Student: What kind of surface does the binder cover on the flagellar secretion chaperone FliS?

Tutor: A mostly helical patch, with leucines and isoleucines bordered by charged side chains and loops. The structures and binding effects we discuss are all computed, not measured in a laboratory.

Student: The target sequence is: MAFGYGAGAYQQVRSHGGVEQADPHGLITLLMDGALDRLLKARGYMQHGEVAAKGETITRCIDIIGALRDSLDHTVDADFSGRLDSLYEYMGRRLLHANANNDLSALDEVSKLLQPIRDSWVRIPADARQRPAAQSAAE

The starting design, a 91-residue minibinder, is: MREEFREHFEWVERSLEEQAKKRGVSEETREKYLRELRRLYERLERKLKASEDDEDAEETFALEMLKLLIAYRYFIRKAIRELEEERRRRR

Predicted starting complex, target first:
């Protein structure tokens, strides 16, 4: 049931009535996919001069990237999480630049950085996941 | 969606109280971070309510759920760090 461990498994785990271990893996997966989708939409808006839609879409993508950055757990593997933190910070800067300058290549750059992160994230098996924040603190 | 969000907050709230108490964190410090968590919840719940009819409501829900988990981790770690600092100073 590896796929059900994503967003669907998270919802089942946090159902009703007792102390449950939360699993943010599904939330993070959904947000990574949302960011990738918004990068694609922002590209189209930018190419067609839809300034308001472009700005709203890029701003939302920046918000998502910021939450992904804040979700990192630096206590497990500080070298890896530190590199990922720097990548998310860089992505945020590139998105601000892309929005201000209508820079399509900056949007494409962020997509190329985020896609492999998302692909690696969804392949993590349940027993190797280390940092659902609520699960860690609940113990 | 909003009911589920409230249930999630209540779980996070209980988990913060129980874990901090188990570790010996004072009632005053526990109440401090529970208040901060509730303030955050109320702000996020208003955002969720304002967006519930939007096409991206599910994404907003996921974002606000994750923010509560991030805040929970941050507050419990801060509470424990403050306790450890107090113990060193009393030596």
């Amino acid at each position: 049931m590896a796929f059900g461990y994503g967003a669907g498994a998270y919802q089942q785990v946090r159902s009703h009535g007792g102390v449950e271990q939360a699993d943010p893996h599904g939330l993070i997966t959904l947000l990574m996919d949302g960011a990738l989708d918004r990068l694609l939409k922002a590209r189209g808006y930018m190419q067609h001069g839809e300034v308001a839609a472009k700005g709203e879409t890029i701003t939302r993508c920046i918000d998502i990237i910021g939450a992904l950055r804040d979700s990192l757990d630096h206590t497990v593997d500080a070298d890896f999480s530190g590199r990922l933190d720097s990548l998310y910070e860089y992505m945020g800067r590139r998105l601000l630049h892309a929005n201000a300058n209508n820079d399509l290549s900056a949007l494409d750059e962020v997509s190329k950085l985020l896609q492999p992160i998302r692909d690696s994230w969804v392949r993590i098996p349940a027993d190797a996941r280390q940092r659902p924040a609520a699960q860690s603190a609940a113990e | 969606m909003r009911e589920e969000f409230r249930e999630h907050f209540e779980w996070v709230e209980r988990s913060l109280e129980e874990q901090a108490k188990k570790r010996g964190v004072s009632e005053e410090t526990r109440e401090k971070y529970l208040r901060e968590l509730r303030r955050l919840y109320e702000r996020l719940e208003r955002k969720l309510k304002a967006s519930e009819d939007d096409e991206d409501a599910e994404e907003t829900f996921a974002l606000e759920m994750l923010k509560l988990l991030i805040a929970y981790r941050y507050f419990i770690r801060k509470a424990i760090r403050e306790l450890e600092e107090e113990r060193r100073r009393r030596r």

Each step mutates the incumbent, the best design so far. What does W11E, in the binder's first helix, do?

Tutor: It ranks better and becomes the incumbent. The starting design has no reliable pose, whereas this one does, although E11 makes no consistent contact with the target. Replacing a bulky aromatic with a charged side chain may help indirectly, but the contacts don't say how.

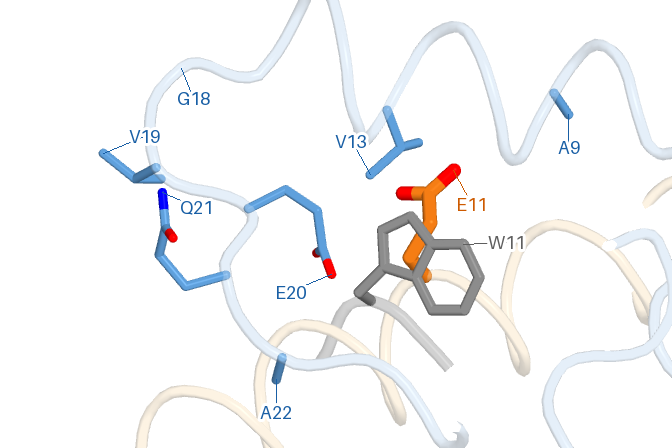
W11E near target V13 and G18 to A22, with the old side chain gray, the new one orange and target residues blue. Each close-up shows one of several predicted models, with close polar atoms joined by dashes; only those that persist from model to model count as bonds in the text.

Student: What about R73F, in the binder's third helix?

Tutor: It ranks far worse. Binder R73 hydrogen-bonds to the backbone of target D70, S71 and L72, where a helix gives way to a loop. Phenylalanine cannot donate those bonds, which may be why the variant has no dependable pose.

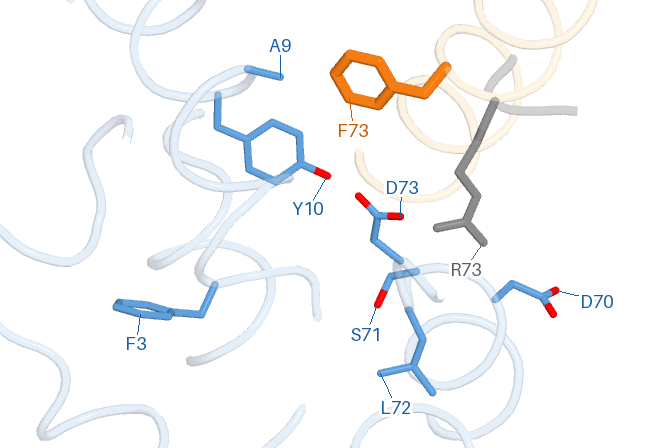
R73F with target D70, S71, L72 and D73.

Student: And L63V, on the same helix?

Tutor: The calculation strongly disfavors it. Binder L63 rests against target L31 and I64, and with valine the pose becomes uncertain. Valine is also hydrophobic, but it is shorter and branches nearer the backbone, so it probably cannot fill the same space.

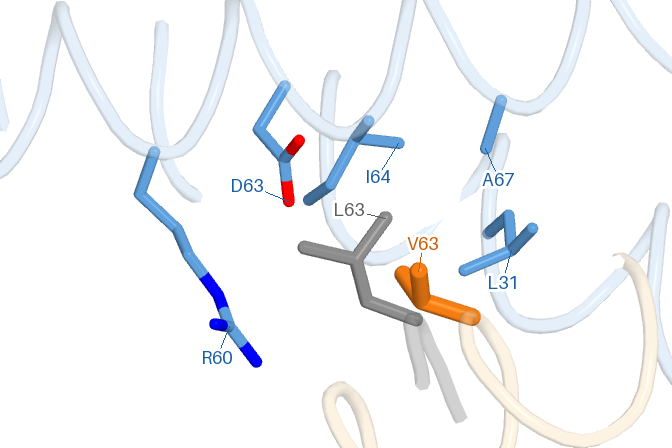
L63V with target L31, I64 and A67.

Student: How does the neighboring mutation A62I fare?

Tutor: It is predicted to bind much worse. Binder A62 sets its methyl group against target L31, while the isoleucine variant cannot be placed with confidence. I infer that there is too little room here for a large side chain.

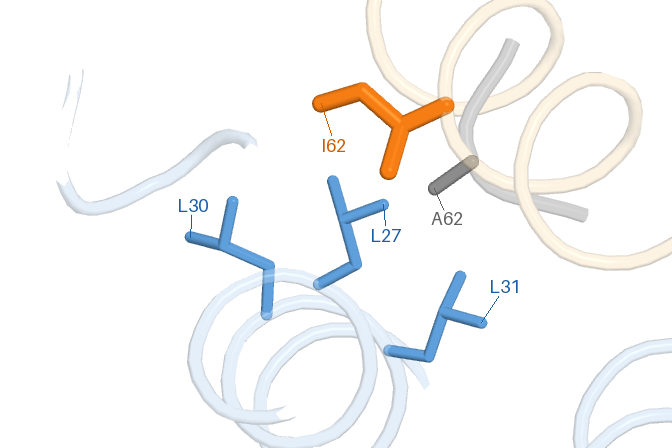
A62I with target L27, L30 and L31.

Student: What happens with R73T?

Tutor: It ranks worse, and no clear pose emerges. Threonine can hydrogen-bond, but it is uncharged and probably too short to reach the backbone of target D70, S71 and L72 as arginine does.

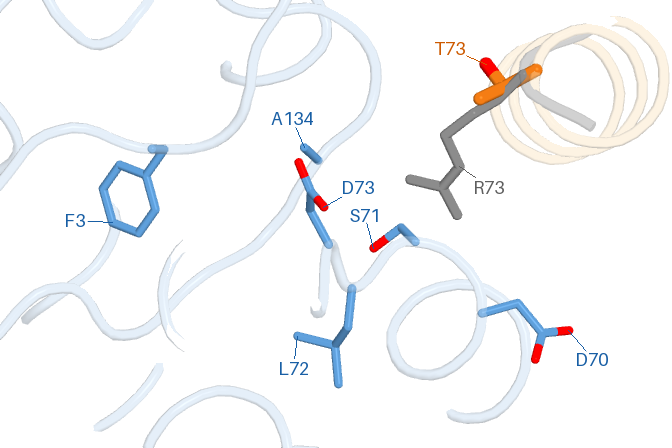
R73T with target D70 to D73.

Student: And R73W?

Tutor: That is predicted to diminish binding greatly, again leaving the pose unresolved. Tryptophan has size and a ring NH, but it seems a poor substitute for a flexible, positive group that can donate to several backbone oxygens at once.

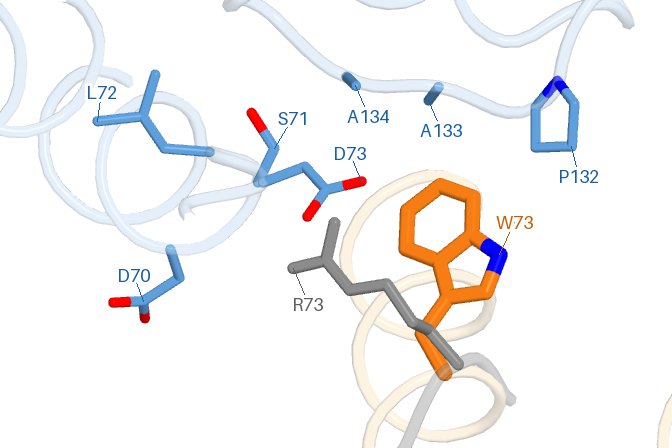
R73W with target D70 to D73 and P132 to A134.

Student: What does A62V do?

Tutor: The calculation disfavors it. The pose in which binder A62 meets target L31 gives way to an uncertain one. Valine is smaller than isoleucine, but even this much branching may crowd the contact. The incumbent still carries only W11E.

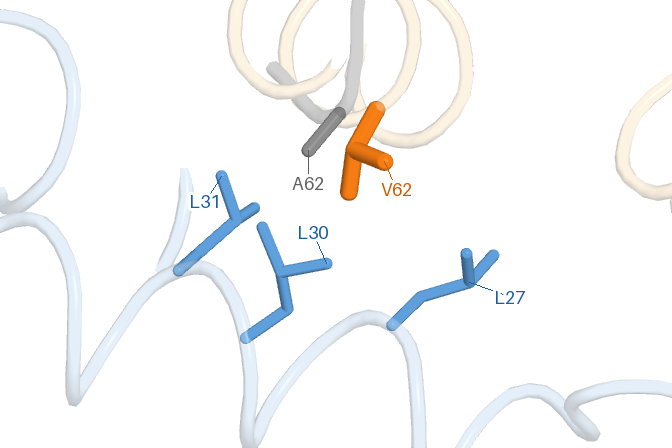
A62V with target L27, L30 and L31.

Student: How about E4V, in the first helix?

Tutor: It ranks far better and is carried forward. Binder E4 only grazes target A22, and V4 has no consistent contact. The pose shifts, however, and binder R73 now also lies against target D73. The benefit may come from how the whole binder settles, since valine supplies no evident grip of its own.

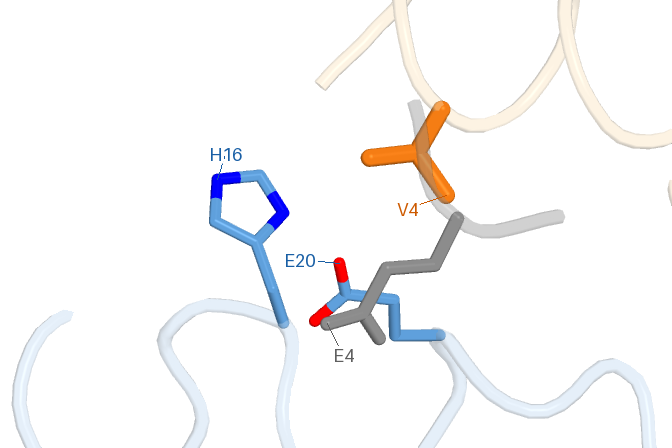
E4V with target H16 and E20, the old binder laid onto the new pose.

Student: And H8S, a turn along that helix?

Tutor: The modelled interface improves, so H8S joins W11E and E4V. Binder H8 lies against target Q21 and A22, whereas S8 just brushes target V19. A small polar side chain may sit more easily beside this loop, though the contacts alone don't explain the gain.

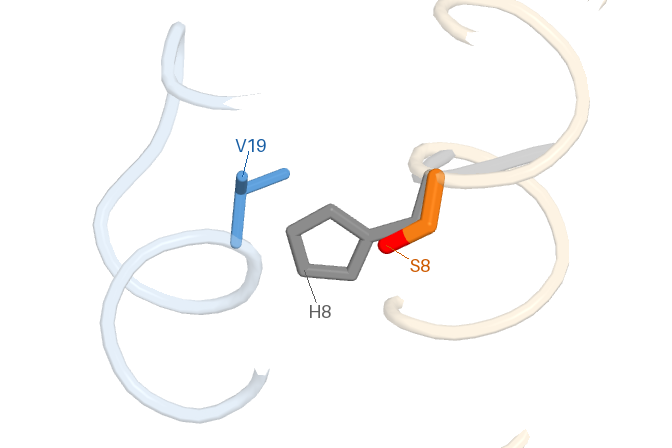
H8S with target V19, the old binder laid onto the new pose.

Student: What comes of L69A, in the third helix?

Tutor: It is predicted to bind worse. Alanine still meets target V13, as leucine does, but the pose moves. Binder F61, M65 and L66 pick up target L27, V19 and L68, respectively, while binder L66 loses target I28 and binder R73 stops resting on target D73. Leucine's bulk may help hold the helix in its better position.

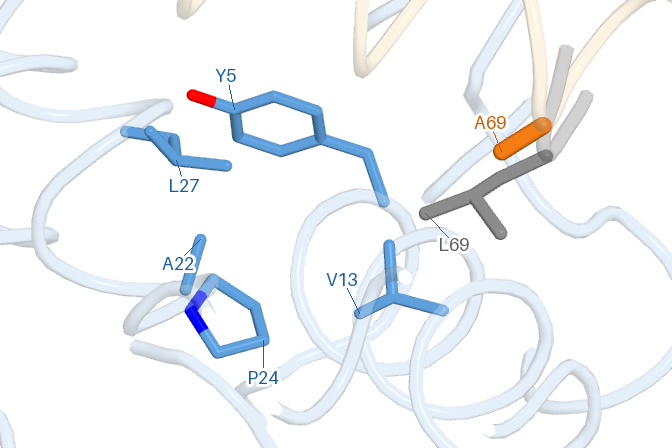
L69A with target V13, A22 and L27.

Student: What about E59D and R77K together, both in that helix?

Tutor: The pair ranks far worse, with no trustworthy pose. In the incumbent, binder E59 lies against target L30 and I64 and forms salt bridges with target R38 and R60. Binder R77 forms one with target D73. Both mutations keep the charge, so reach or geometry probably matters, but we cannot tell which mutation is responsible.

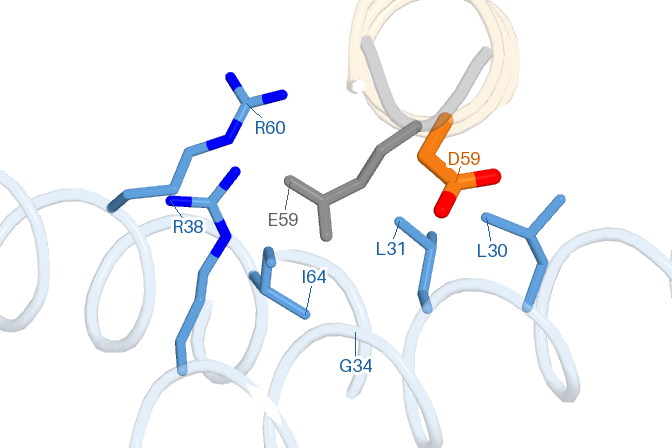
E59D with target L30, R38, R60 and I64, the variant laid onto the earlier design's pose.

Student: And L44Y, in the second helix, combined with I70T in the third?

Tutor: Together they are predicted to boost binding, and both enter the incumbent. Neither leucine nor tyrosine at binder position 44 touches the target consistently. Binder I70 contacts target D70 and S71, T70 keeps only D70, and binder K67 gains a contact with target A67. Threonine may suit that polar edge, but the credit cannot be divided between the mutations.

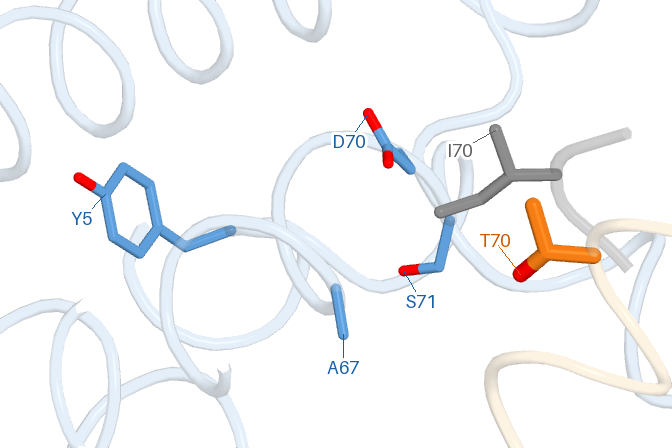
I70T with target A67, D70 and S71.

Student: What does Q19R do in the first helix?

Tutor: The ranking is essentially unchanged, so the incumbent stays. Neither glutamine nor arginine here makes a lasting contact with the target, so the added charge presumably has little to act on.

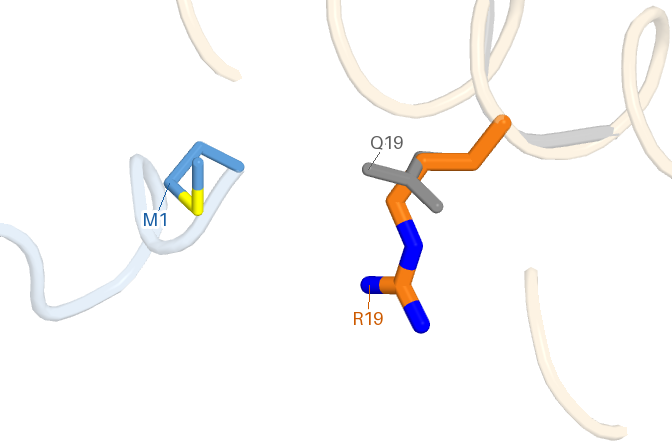
Q19R with target M1, the old binder laid onto the new pose.

Student: And L69F?

Tutor: It is predicted to bind about as well, and is not kept. Leucine's contact with target V13 gives way to a glancing one between phenylalanine and target L27, while binder E11 gains target G17 and V19. These changes may offset each other. Alongside L69A, this suggests that the position tolerates extra bulk better than a loss of it.

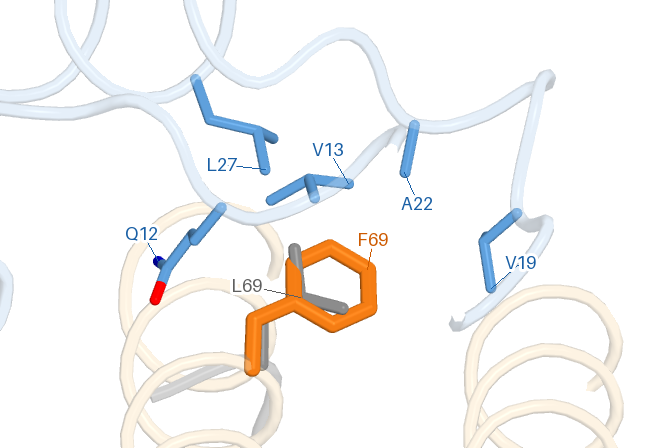
L69F with target V13, V19 and L27.

Student: How does E58K, in the third helix, turn out?

Tutor: The modelled interface deteriorates sharply. Binder E58 leans on target L30, which lysine hardly reaches, and the pose shifts. Binder F5, E59 and L63 gain packing against target L27, R38 and R60, respectively, but binder A62, M65 and L69 lose target L27, A22 and V13. A positive charge may be unwelcome beside the acidic binder residue that engages the target's arginines, although E58 has no salt bridge to the target itself.

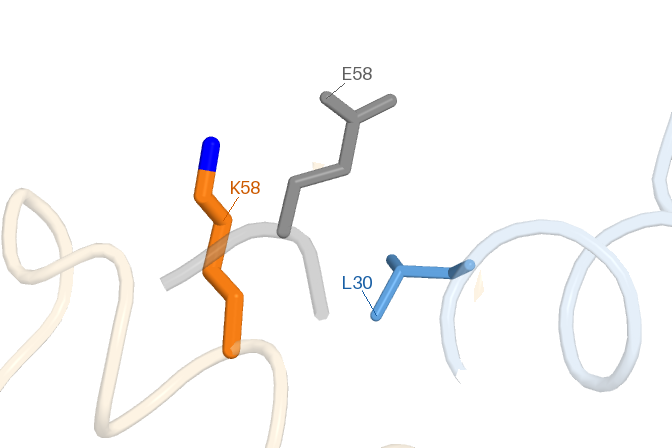
E58K with target L30.

Student: What about R73L?

Tutor: It ranks worse. The hydrogen bonds to the backbone of target D70, S71 and L72 disappear, along with the contact with target D73. Leucine only skims target G6, A9 and Y10, and binder L69 gains target Y10. That hydrophobic contact apparently cannot replace arginine's polar network.

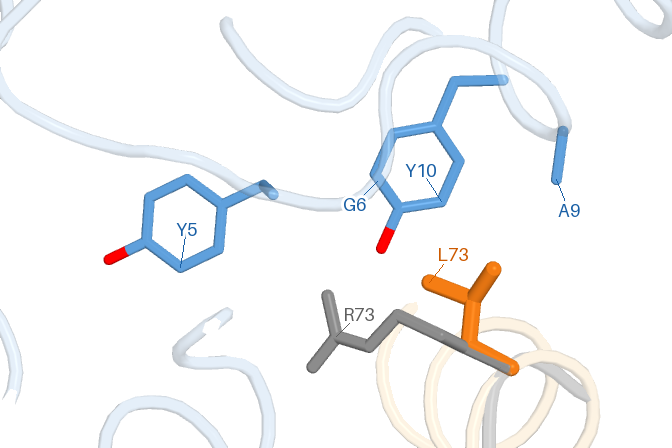
R73L with target G6, A9 and Y10, the old binder laid onto the new pose.

Student: And A62V, now on the present incumbent?

Tutor: It is strongly disfavored by the calculation. Binder A62 touches target L27 and L31, and valine adds target L30. But the pose shifts: binder M65 loses target A22 and L27, binder R73 no longer rests on target D73, and binder E64 comes close to the like-charged target D63. As before, the larger side chain seems to crowd the helix, so an added local contact comes at a cost elsewhere.

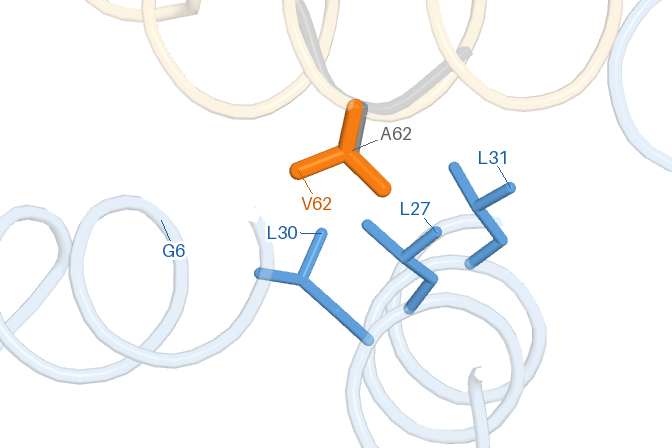
A62V with target L27, L30 and L31, the old binder laid onto the new pose.

Student: Which design is best overall?

Tutor: The one carrying E4V, H8S, W11E, L44Y and I70T. It ranks far better than the start, and its interface is predicted with confidence. Its sequence is: MREVFRESFEEVERSLEEQAKKRGVSEETREKYLRELRRLYERYERKLKASEDDEDAEETFALEMLKLLTAYRYFIRKAIRELEEERRRRR

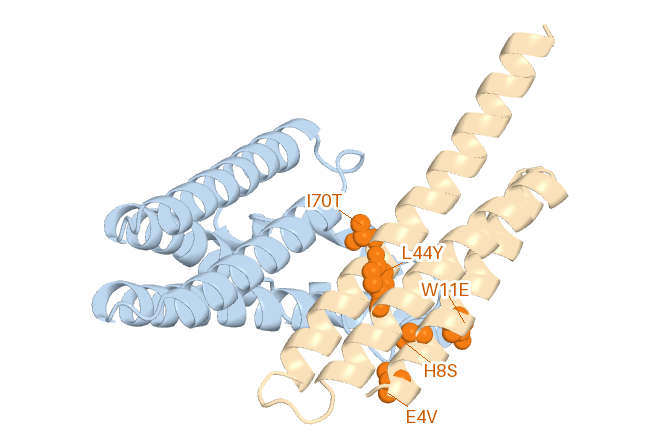
The whole final complex, with the target pale blue, the binder pale orange and the side chains that differ from the start as orange spheres.

Student: So what does this target want from a binder?

Tutor: The predictions favor one helix, here the third, laying hydrophobic side chains across the patch with charged anchors at both ends. In the middle, they favor a small alanine at binder position 62 against target L27 and L31, and a full-length leucine at 63 against target L31 and I64. Binder L69 covers target V13, and phenylalanine is tolerated in its place. Binder M65 on target A22 and L27, and binder L66 on target I28, L31, A67, L68 and S71, complete this core, though neither is tested by mutation.

At one end, binder D56 and E59 pair with target R38, binder E59 and T60 engage target R60, and binder E58 rests on target L30. Further along, binder K67 pairs with target D63, and binder T70 meets target D70. At the far end, binder R73 bonds to the backbone of target D70, S71 and L72, and binder R77 engages target D73 and T75. Arginine at 73 is favored over every replacement tried.

In the first helix, the calculation prefers valine at 4, serine at 8 and glutamate at 11 to the larger originals, with little direct contact beyond binder E11 on target G18. It argues against branched side chains at 62, shorter ones at 63 or 69, lysine at 58, replacing arginine at 73, and combining E59D with R77K.